User: What surface of the target does this antibody Fv cover? The target is a ubiquitin-like domain-containing protein from Saccharomycetales.

Target sequence: MQLNLKSLTGANIKIEVEPKDTPADIKEMVQQKEGIPPEQQKLIWDGKQMDDNKTIEEYKISAGATLHLVLALRGGC

Starting Fv: VH: EVKLVESGGGLVQPGGSLSLSCAASGFKLHIAAMTWVRQPPGKALEWLALIDDKQDGETTEYSASVKGRFTISRDNSQSILYLQMNALRAEDSATYYCTRQRQKDRFIDYWGQGTTLTVSS VL: DIQMTQSPASLSVSVGETVTITCRATKNIYKDLAWYQQKQGRSPQLLVYAASRLGDGVPSRFSGSGSGTQFSLRINSLQSEDFGNYYCQHTLYPPYTFGGGTKLEIK

Structure prediction before any mutation:
Amino acid sequence: MQLNLKSLTGANIKIEVEPKDTPADIKEMVQQKEGIPPEQQKLIWDGKQMDDNKTIEEYKISAGATLHLVLALRGGC
Amino acid sequence: EVKLVESGGGLVQPGGSLSLSCAASGFKLHIAAMTWVRQPPGKALEWLALIDDKQDGETTEYSASVKGRFTISRDNSQSILYLQMNALRAEDSATYYCTRQRQKDRFIDYWGQGTTLTVSS
Amino acid sequence: DIQMTQSPASLSVSVGETVTITCRATKNIYKDLAWYQQKQGRSPQLLVYAASRLGDGVPSRFSGSGSGTQFSLRINSLQSEDFGNYYCQHTLYPPYTFGGGTKLEIK
């Protein structure tokens, strides 16, 4: 099923996901297509940060839905 | 941890056929572009074939040396990449590597350990 | 198709020396070039992509440069683990051809 990733800069990225895909898998898709490391990505659904281990089907996300992608520079150590 | 493990190599007579498999783990296979690269003993690397990710329609590309004889395919649910090799020739003798290609910048970020094909003359 | 010519074919050098390996493309490939290292008996590994960007975990003594049709891999202060084979590959469009390789041997 196709989903939309929308960033704060207004960029819209279309991704094709499987029901058993996780936010970790989506972050890897973004790395594959855009080169952004997963550790710099935060995915938001229904106003909350998504759990990397919970599947798209567990979130009950439908085709055409929009997830919000926040790009965070973690300077933390 | 990303791992690619090839299998199915062996000894084949000229004109024969063989199918290679590559078990992928540490990522969902459908998100990636995958390639096969070979290396004859003591020789340079040779790019052979590509299958793109599922979103880009899993389109395939082949080198001229194998086009029409080799077929790249995959089973995303089982996380296995395949190379079907037909009409084998002595010059097809090589170590065959399963690789993952990063779509951004199109470099190979992971290589398998390789499986060896020998086509006896 | 785009052909890649790599030179030298082999090189004998000592630990601590600096070497440069070159790669030439038959067409403008912009910065779409990768370098790989293959130690004897092992699979290749990424060193450089996009002509000059280091792969993850690659020591800073490696550097790539070039654009268009002429590219270089520089290895500063060679270590004993750096001996082996080096390959360039263009990454512009299929077929993604490799150079013929450079064998780096201890003197």

Model: It covers a strand from Lys14 to Val17, the following loop with Glu18 and Asp21, and a helix running through Asp25, Glu28, Met29, Gln32 and Lys33 to Glu34. The patch is largely polar and rich in acidic side chains. I use HC for the heavy chain and LC for the light, numbering each sequentially rather than by an antibody scheme. All structures and binding effects here are computed, not measured, and reflect how a structure prediction model rates the interface.

User: The first round puts tyrosine in place of HC Gln55, in CDR-H2. What happens?

Model: Predicted affinity falls sharply from that of the starting design. The glutamine hydrogen bonds to the backbone of target Lys14 and Glu16 and lies against Ile15 and Glu16. Tyrosine yields no reliable pose, probably because a bulky ring cannot reproduce the way an amide pairs with a strand.

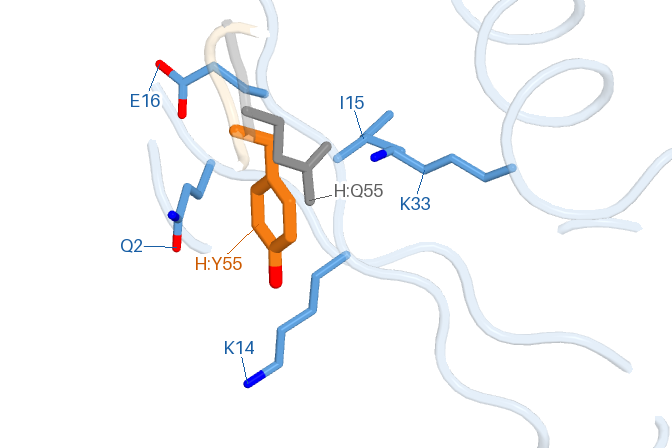
Tyrosine in place of HC Gln55 near target Lys14, Ile15 and Glu16, with the old side chain gray, the new one orange and target residues blue. In every panel, a dashed line is a polar contact in that particular model; the discussion ignores those that don't recur across predictions.

User: What about asparagine in place of HC Asp109, in CDR-H3?

Model: It is far inferior by the score. The aspartate only grazes target Gln32, yet with asparagine the model cannot place the antibody with confidence. So faint a contact does not explain so large a loss.

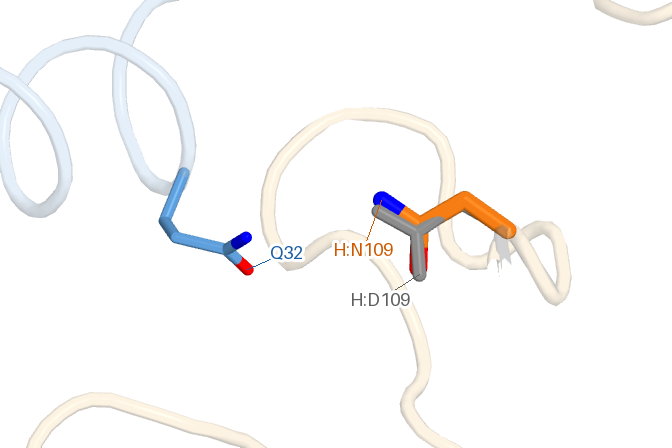
Asparagine in place of HC Asp109, overlaid on the earlier pose beside target Gln32.

User: And glutamate in place of HC Lys54, in CDR-H2?

Model: That mutation is predicted to be strongly deleterious. The lysine forms a salt bridge with target Glu18, while the variant has no dependable pose. Reversing the charge likely turns attraction into repulsion beside an acidic stretch.

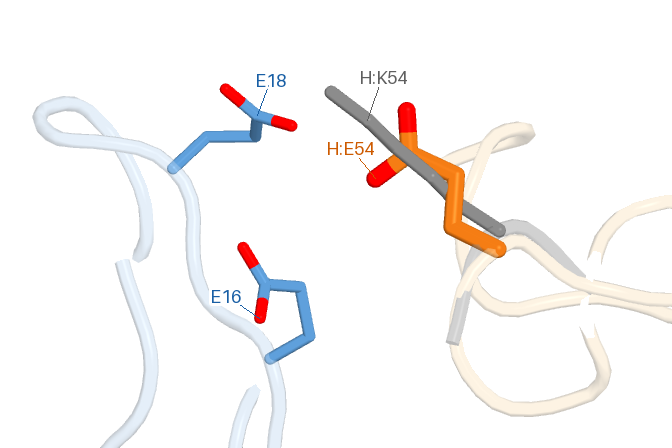
Glutamate in place of HC Lys54, overlaid on the earlier pose near target Glu16 and Glu18.

User: How does arginine in place of HC His30, in CDR-H1, fare?

Model: It outperforms the starting design in silico and becomes the current lead. The histidine rests against target Glu18 and hydrogen bonds to Asp21. Arginine keeps that packing and forms salt bridges with both, as suits a long, positively charged side chain. This apparently outweighs losses at target Lys33, which gives up its salt bridge with HC Asp53 and its hydrogen bond with HC Gln103.

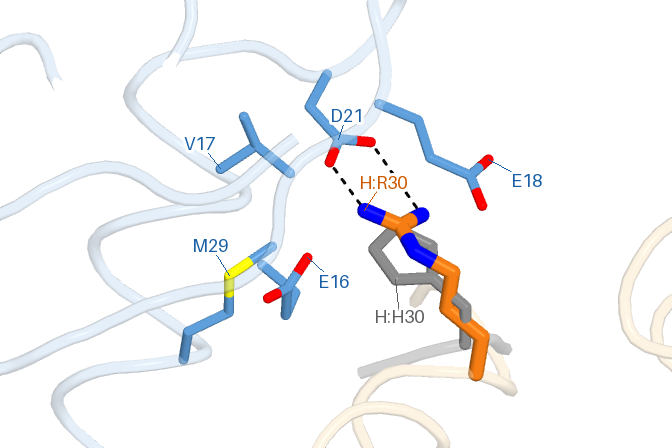
Arginine in place of HC His30, with target Glu18, Asp21 and Met29.

User: Next door, what does valine in place of HC Ile31 do?

Model: Predicted affinity falls relative to the current lead. Isoleucine nestles against Glu28 and Met29 on the target helix, but valine, a carbon shorter, reaches only Met29. The backbone of HC Gln103 also loses its hydrogen bond to target Gln32. The extra nonpolar bulk seems to help seat the helix.

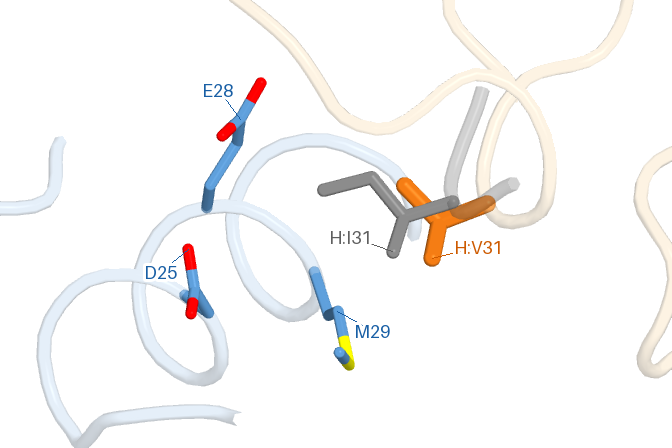
Valine in place of HC Ile31, facing target Asp25, Glu28 and Met29.

User: What comes of lysine in place of HC Arg102, in CDR-H3?

Model: It underperforms badly in silico. The arginine lies along target Gln31 and Gln32, and lysine leaves the pose uncertain. Since both are positive, charge alone is not enough. The broad, flat guanidinium group may be what fits against these glutamines.

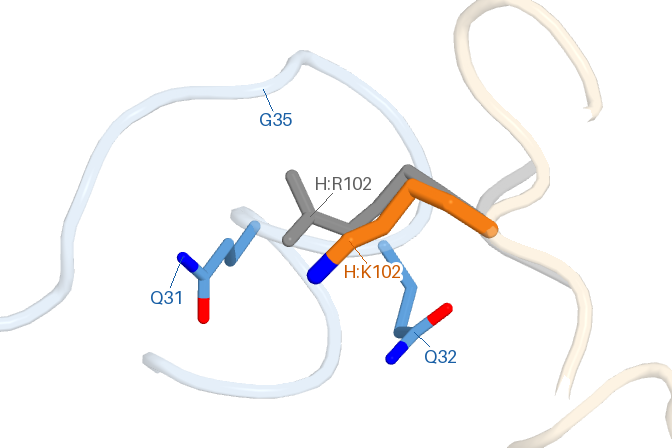
Lysine in place of HC Arg102, near target Gln31, Gln32 and Gly35.

User: In the same loop, how about phenylalanine in place of HC Arg100?

Model: The prediction is a steep fall in affinity. Arginine makes a salt bridge with target Glu28, and no trustworthy pose emerges with phenylalanine. A nonpolar ring presumably leaves that carboxylate without a partner.

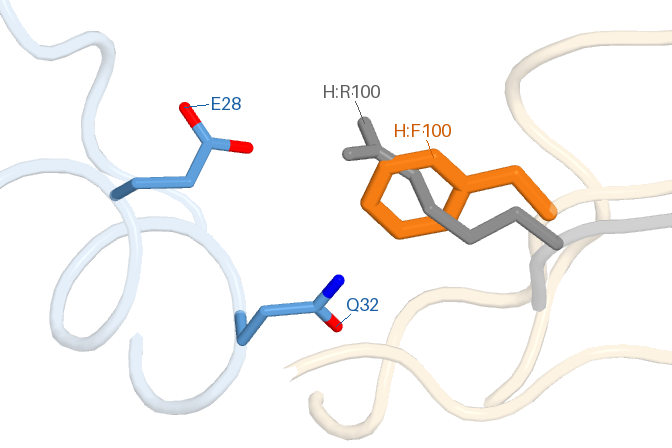
Phenylalanine in place of HC Arg100, near target Glu28 and Gln32.

User: What if serine goes in place of HC Asp109?

Model: This is predicted to be neutral, so the current lead keeps aspartate. The marginal contact with target Gln32 disappears, and HC Gln103 loses both its packing and its backbone hydrogen bond to that residue. A negative charge here therefore seems dispensable, and its loss cannot alone account for the asparagine result.

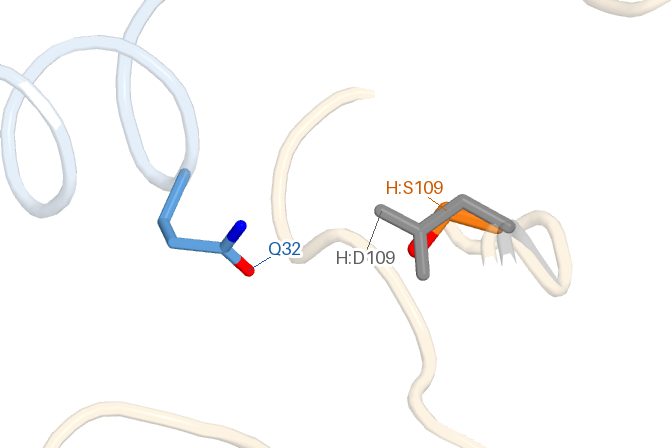
Serine in place of HC Asp109, shown with target Gln32.

User: And glutamate in place of HC Lys104, also in CDR-H3?

Model: By the score, it is greatly inferior. The lysine makes a backbone-to-backbone hydrogen bond with target Gln32 and leans on Glu34 and Gly35. Glutamate could in principle keep the backbone bond, but the model finds no convincing pose. Repulsion from target Glu34 is a plausible cause.

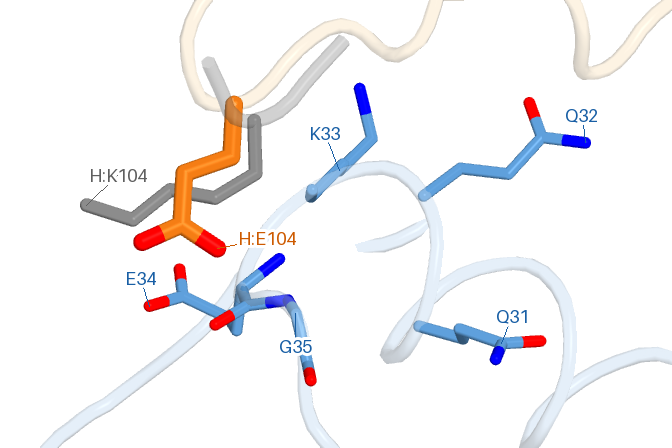
Glutamate in place of HC Lys104, beside target Gln32, Glu34 and Gly35.

User: What is the outcome for glutamate in place of HC Asp109?

Model: Predicted affinity rises, and this becomes the current lead, with HC Arg30 carried along. Where aspartate just brushes target Gln32, glutamate hydrogen bonds to it. Reach is the likely reason, since glutamate is longer than aspartate, asparagine or serine, though the large penalty for asparagine remains unexplained.

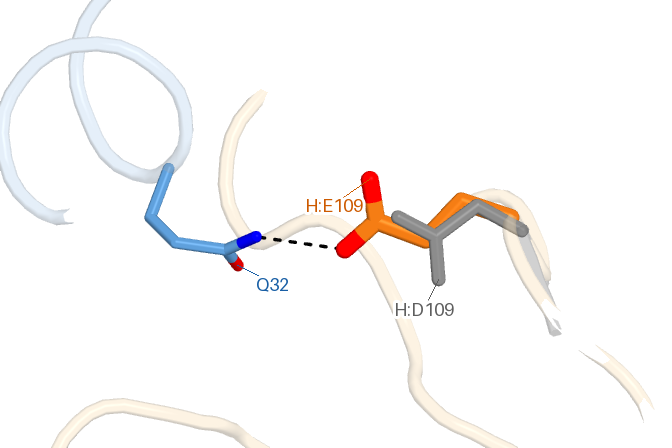
Glutamate in place of HC Asp109, next to target Gln32.

User: How does the round with threonine in place of HC Arg102 go?

Model: It underperforms the current lead in silico by a wide margin. Arginine's packing against target Gln31 and Gln32 shrinks to a glancing touch on Gln32. HC Gln103 trades its earlier hydrogen bond to target Gln32 for one between their backbones and gains a bond to Lys33. That rearrangement does not appear to make up for the lost coverage.

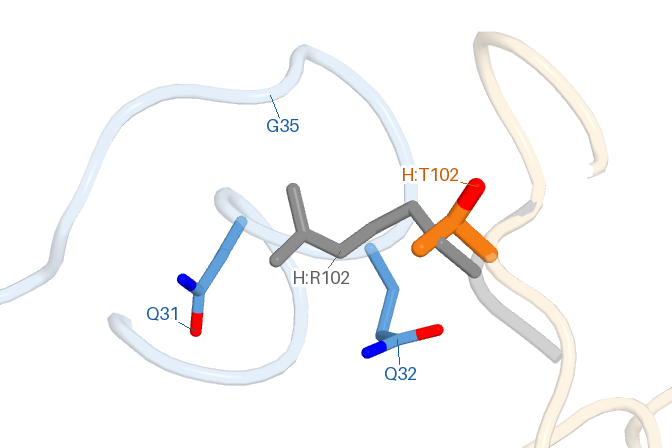
Threonine in place of HC Arg102, with target Gln31, Gln32 and Gly35.

User: And glycine in place of HC Arg102?

Model: Glycine is predicted to be severely deleterious, and its pose is unresolved. No side chain remains to cover target Gln31 and Gln32, and the added backbone freedom may also loosen the loop.

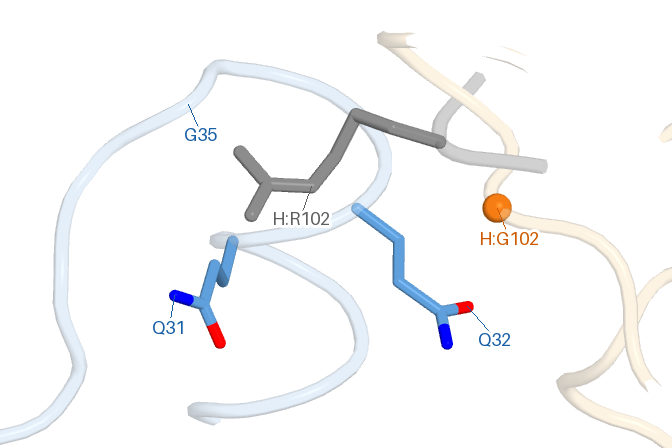
Glycine in place of HC Arg102, near target Gln31 and Gln32.

User: Back in CDR-H1, what about alanine in place of HC Arg30?

Model: Predicted affinity falls a long way. A methyl group cannot supply arginine's salt bridges to target Glu18 and Asp21, and the model no longer settles on a pose. Histidine and arginine can both reach this site and donate hydrogen bonds, which may be what it requires.

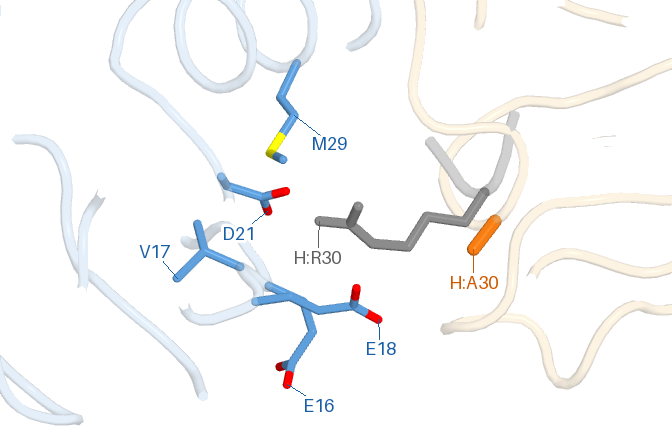
Alanine in place of HC Arg30, overlaid on the earlier pose near target Glu18 and Asp21.

User: What about proline in place of HC Arg30?

Model: It is also much inferior by the score, with no credible pose. Proline has nothing to offer target Glu18 or Asp21. It may constrain the loop too, but alanine suggests that losing arginine's side chain is explanation enough.

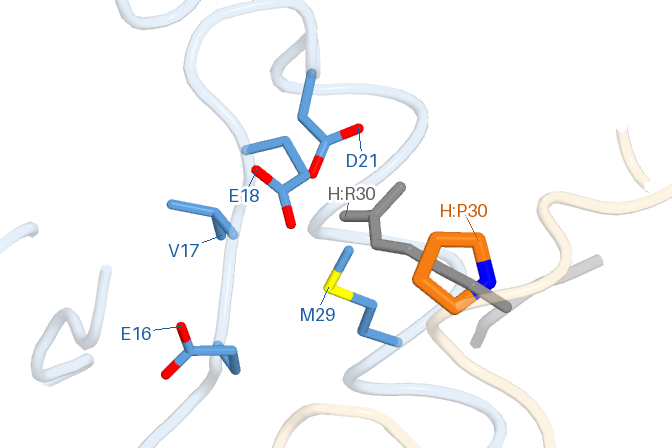
Proline in place of HC Arg30, with target Glu18, Asp21 and Met29.

User: How does lysine in place of HC Asp52, in CDR-H2, turn out?

Model: The mutation is predicted to be beneficial, and it joins HC Arg30 and HC Glu109 in the current lead. Neither residue holds a steady contact with the target, so the contacts do not explain the gain. A more positive antibody surface might suit the acidic patch, or the loop might shift, but both ideas are conjecture.

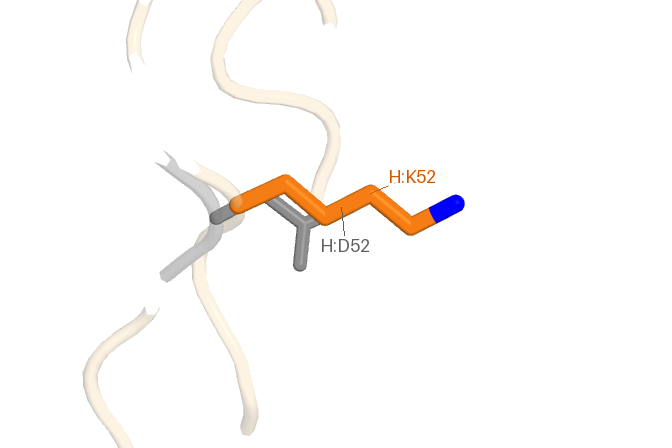
Lysine in place of HC Asp52, with no target residue close enough to draw.

User: What does valine in place of LC Leu33, in CDR-L1, do?

Model: Predicted affinity is essentially unchanged, and the leucine stays. Neither side chain engages the target consistently, so a smaller nonpolar residue here probably goes unnoticed at the interface.

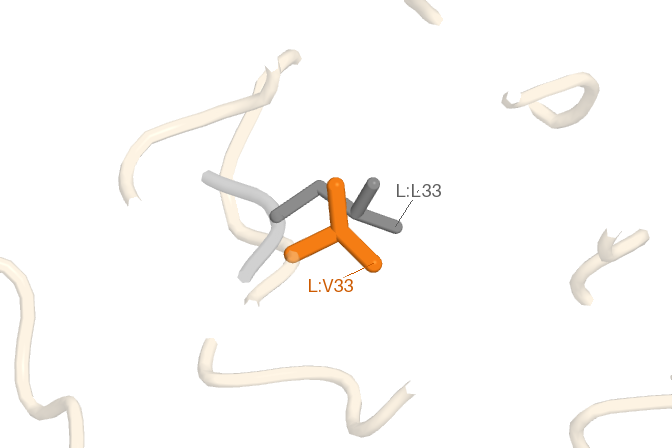
Valine in place of LC Leu33, with no target residue within drawing range.

User: And asparagine in place of LC Tyr93, in CDR-L3?

Model: It performs about level with the current lead in silico and is not carried forward. This position has no lasting target contact before or after, which may be why trading an aromatic ring for a small amide matters so little.

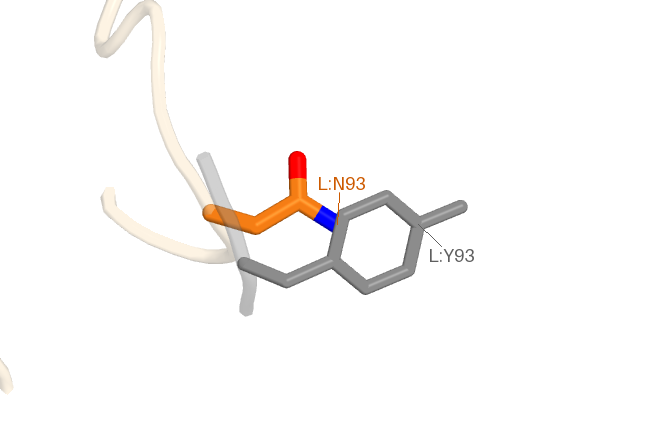
Asparagine in place of LC Tyr93, with no target residue near enough to show.

User: What happens with glutamine in place of HC Arg102?

Model: It is inferior to the current lead by the score. Arginine's packing on target Gln31 and Gln32 gives way to hydrogen bonds with their backbone. Target Lys33 gains a salt bridge with HC Asp56, plus packing and a hydrogen bond with HC Gln103, while HC Lys104 comes away from target Gly35. The new polar contacts may soften the loss compared with lysine, threonine or glycine, but arginine's broad packing still seems worth more.

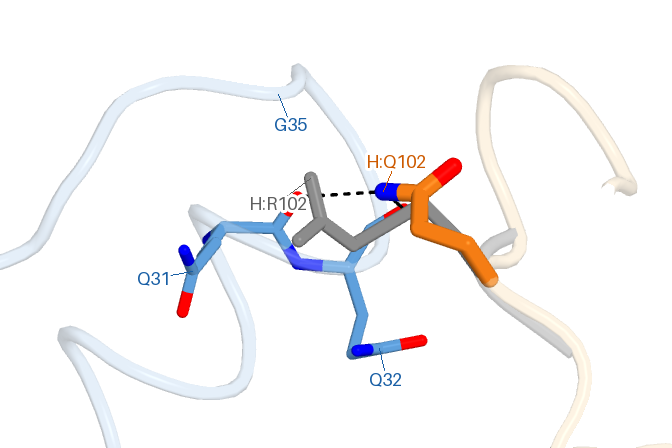
Glutamine in place of HC Arg102, beside target Gln31, Gln32 and Gly35.

User: Which design is best overall?

Model: The one whose HC carries arginine in place of His30, lysine in place of Asp52 and glutamate in place of Asp109, with the LC unchanged. It is far superior to the start by the score, and its interface is modelled with confidence.

Final Fv: VH: EVKLVESGGGLVQPGGSLSLSCAASGFKLRIAAMTWVRQPPGKALEWLALIKDKQDGETTEYSASVKGRFTISRDNSQSILYLQMNALRAEDSATYYCTRQRQKDRFIEYWGQGTTLTVSS VL: DIQMTQSPASLSVSVGETVTITCRATKNIYKDLAWYQQKQGRSPQLLVYAASRLGDGVPSRFSGSGSGTQFSLRINSLQSEDFGNYYCQHTLYPPYTFGGGTKLEIK

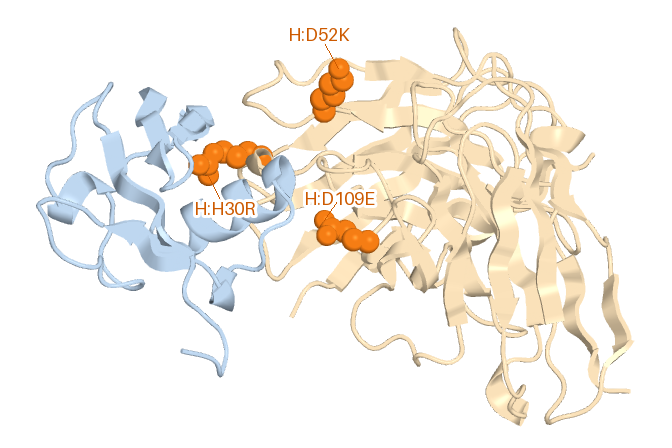
The whole final complex, with the target pale blue, the binder pale orange and the side chains that differ from the start as orange spheres.

User: So what does this target want from a binder?

Model: The predictions favor positive side chains facing its acidic ones: HC Arg30 at target Glu18 and Asp21, HC Arg100 at Glu28, and HC Lys104 beside Glu34. HC Lys28 also pairs with target Asp21 and Asp25, though it is never varied. Lysine is preferred to an acidic residue at HC positions 52 and 54, although neither holds a steady contact in the final model.

Shape and reach matter too. The predictions favor glutamine at HC 55 to bond with the strand backbone, isoleucine at HC 31 to fit against target Glu28 and Met29, and arginine at HC 102 to cover target Gln31 and Gln32. Target Gln32 is a hub, also held by HC Gln103, the backbone of HC Lys104 and the long side chain of HC Glu109. The LC makes no steady contact, and added bonds to target Lys33 do not guarantee a predicted gain.

The changes to avoid, by these predictions, are acidic residues at HC 54 or 104, aromatic rings at HC 55 or 100, smaller side chains at HC 30 or 31, asparagine at HC 109, and replacing HC Arg102, even with lysine.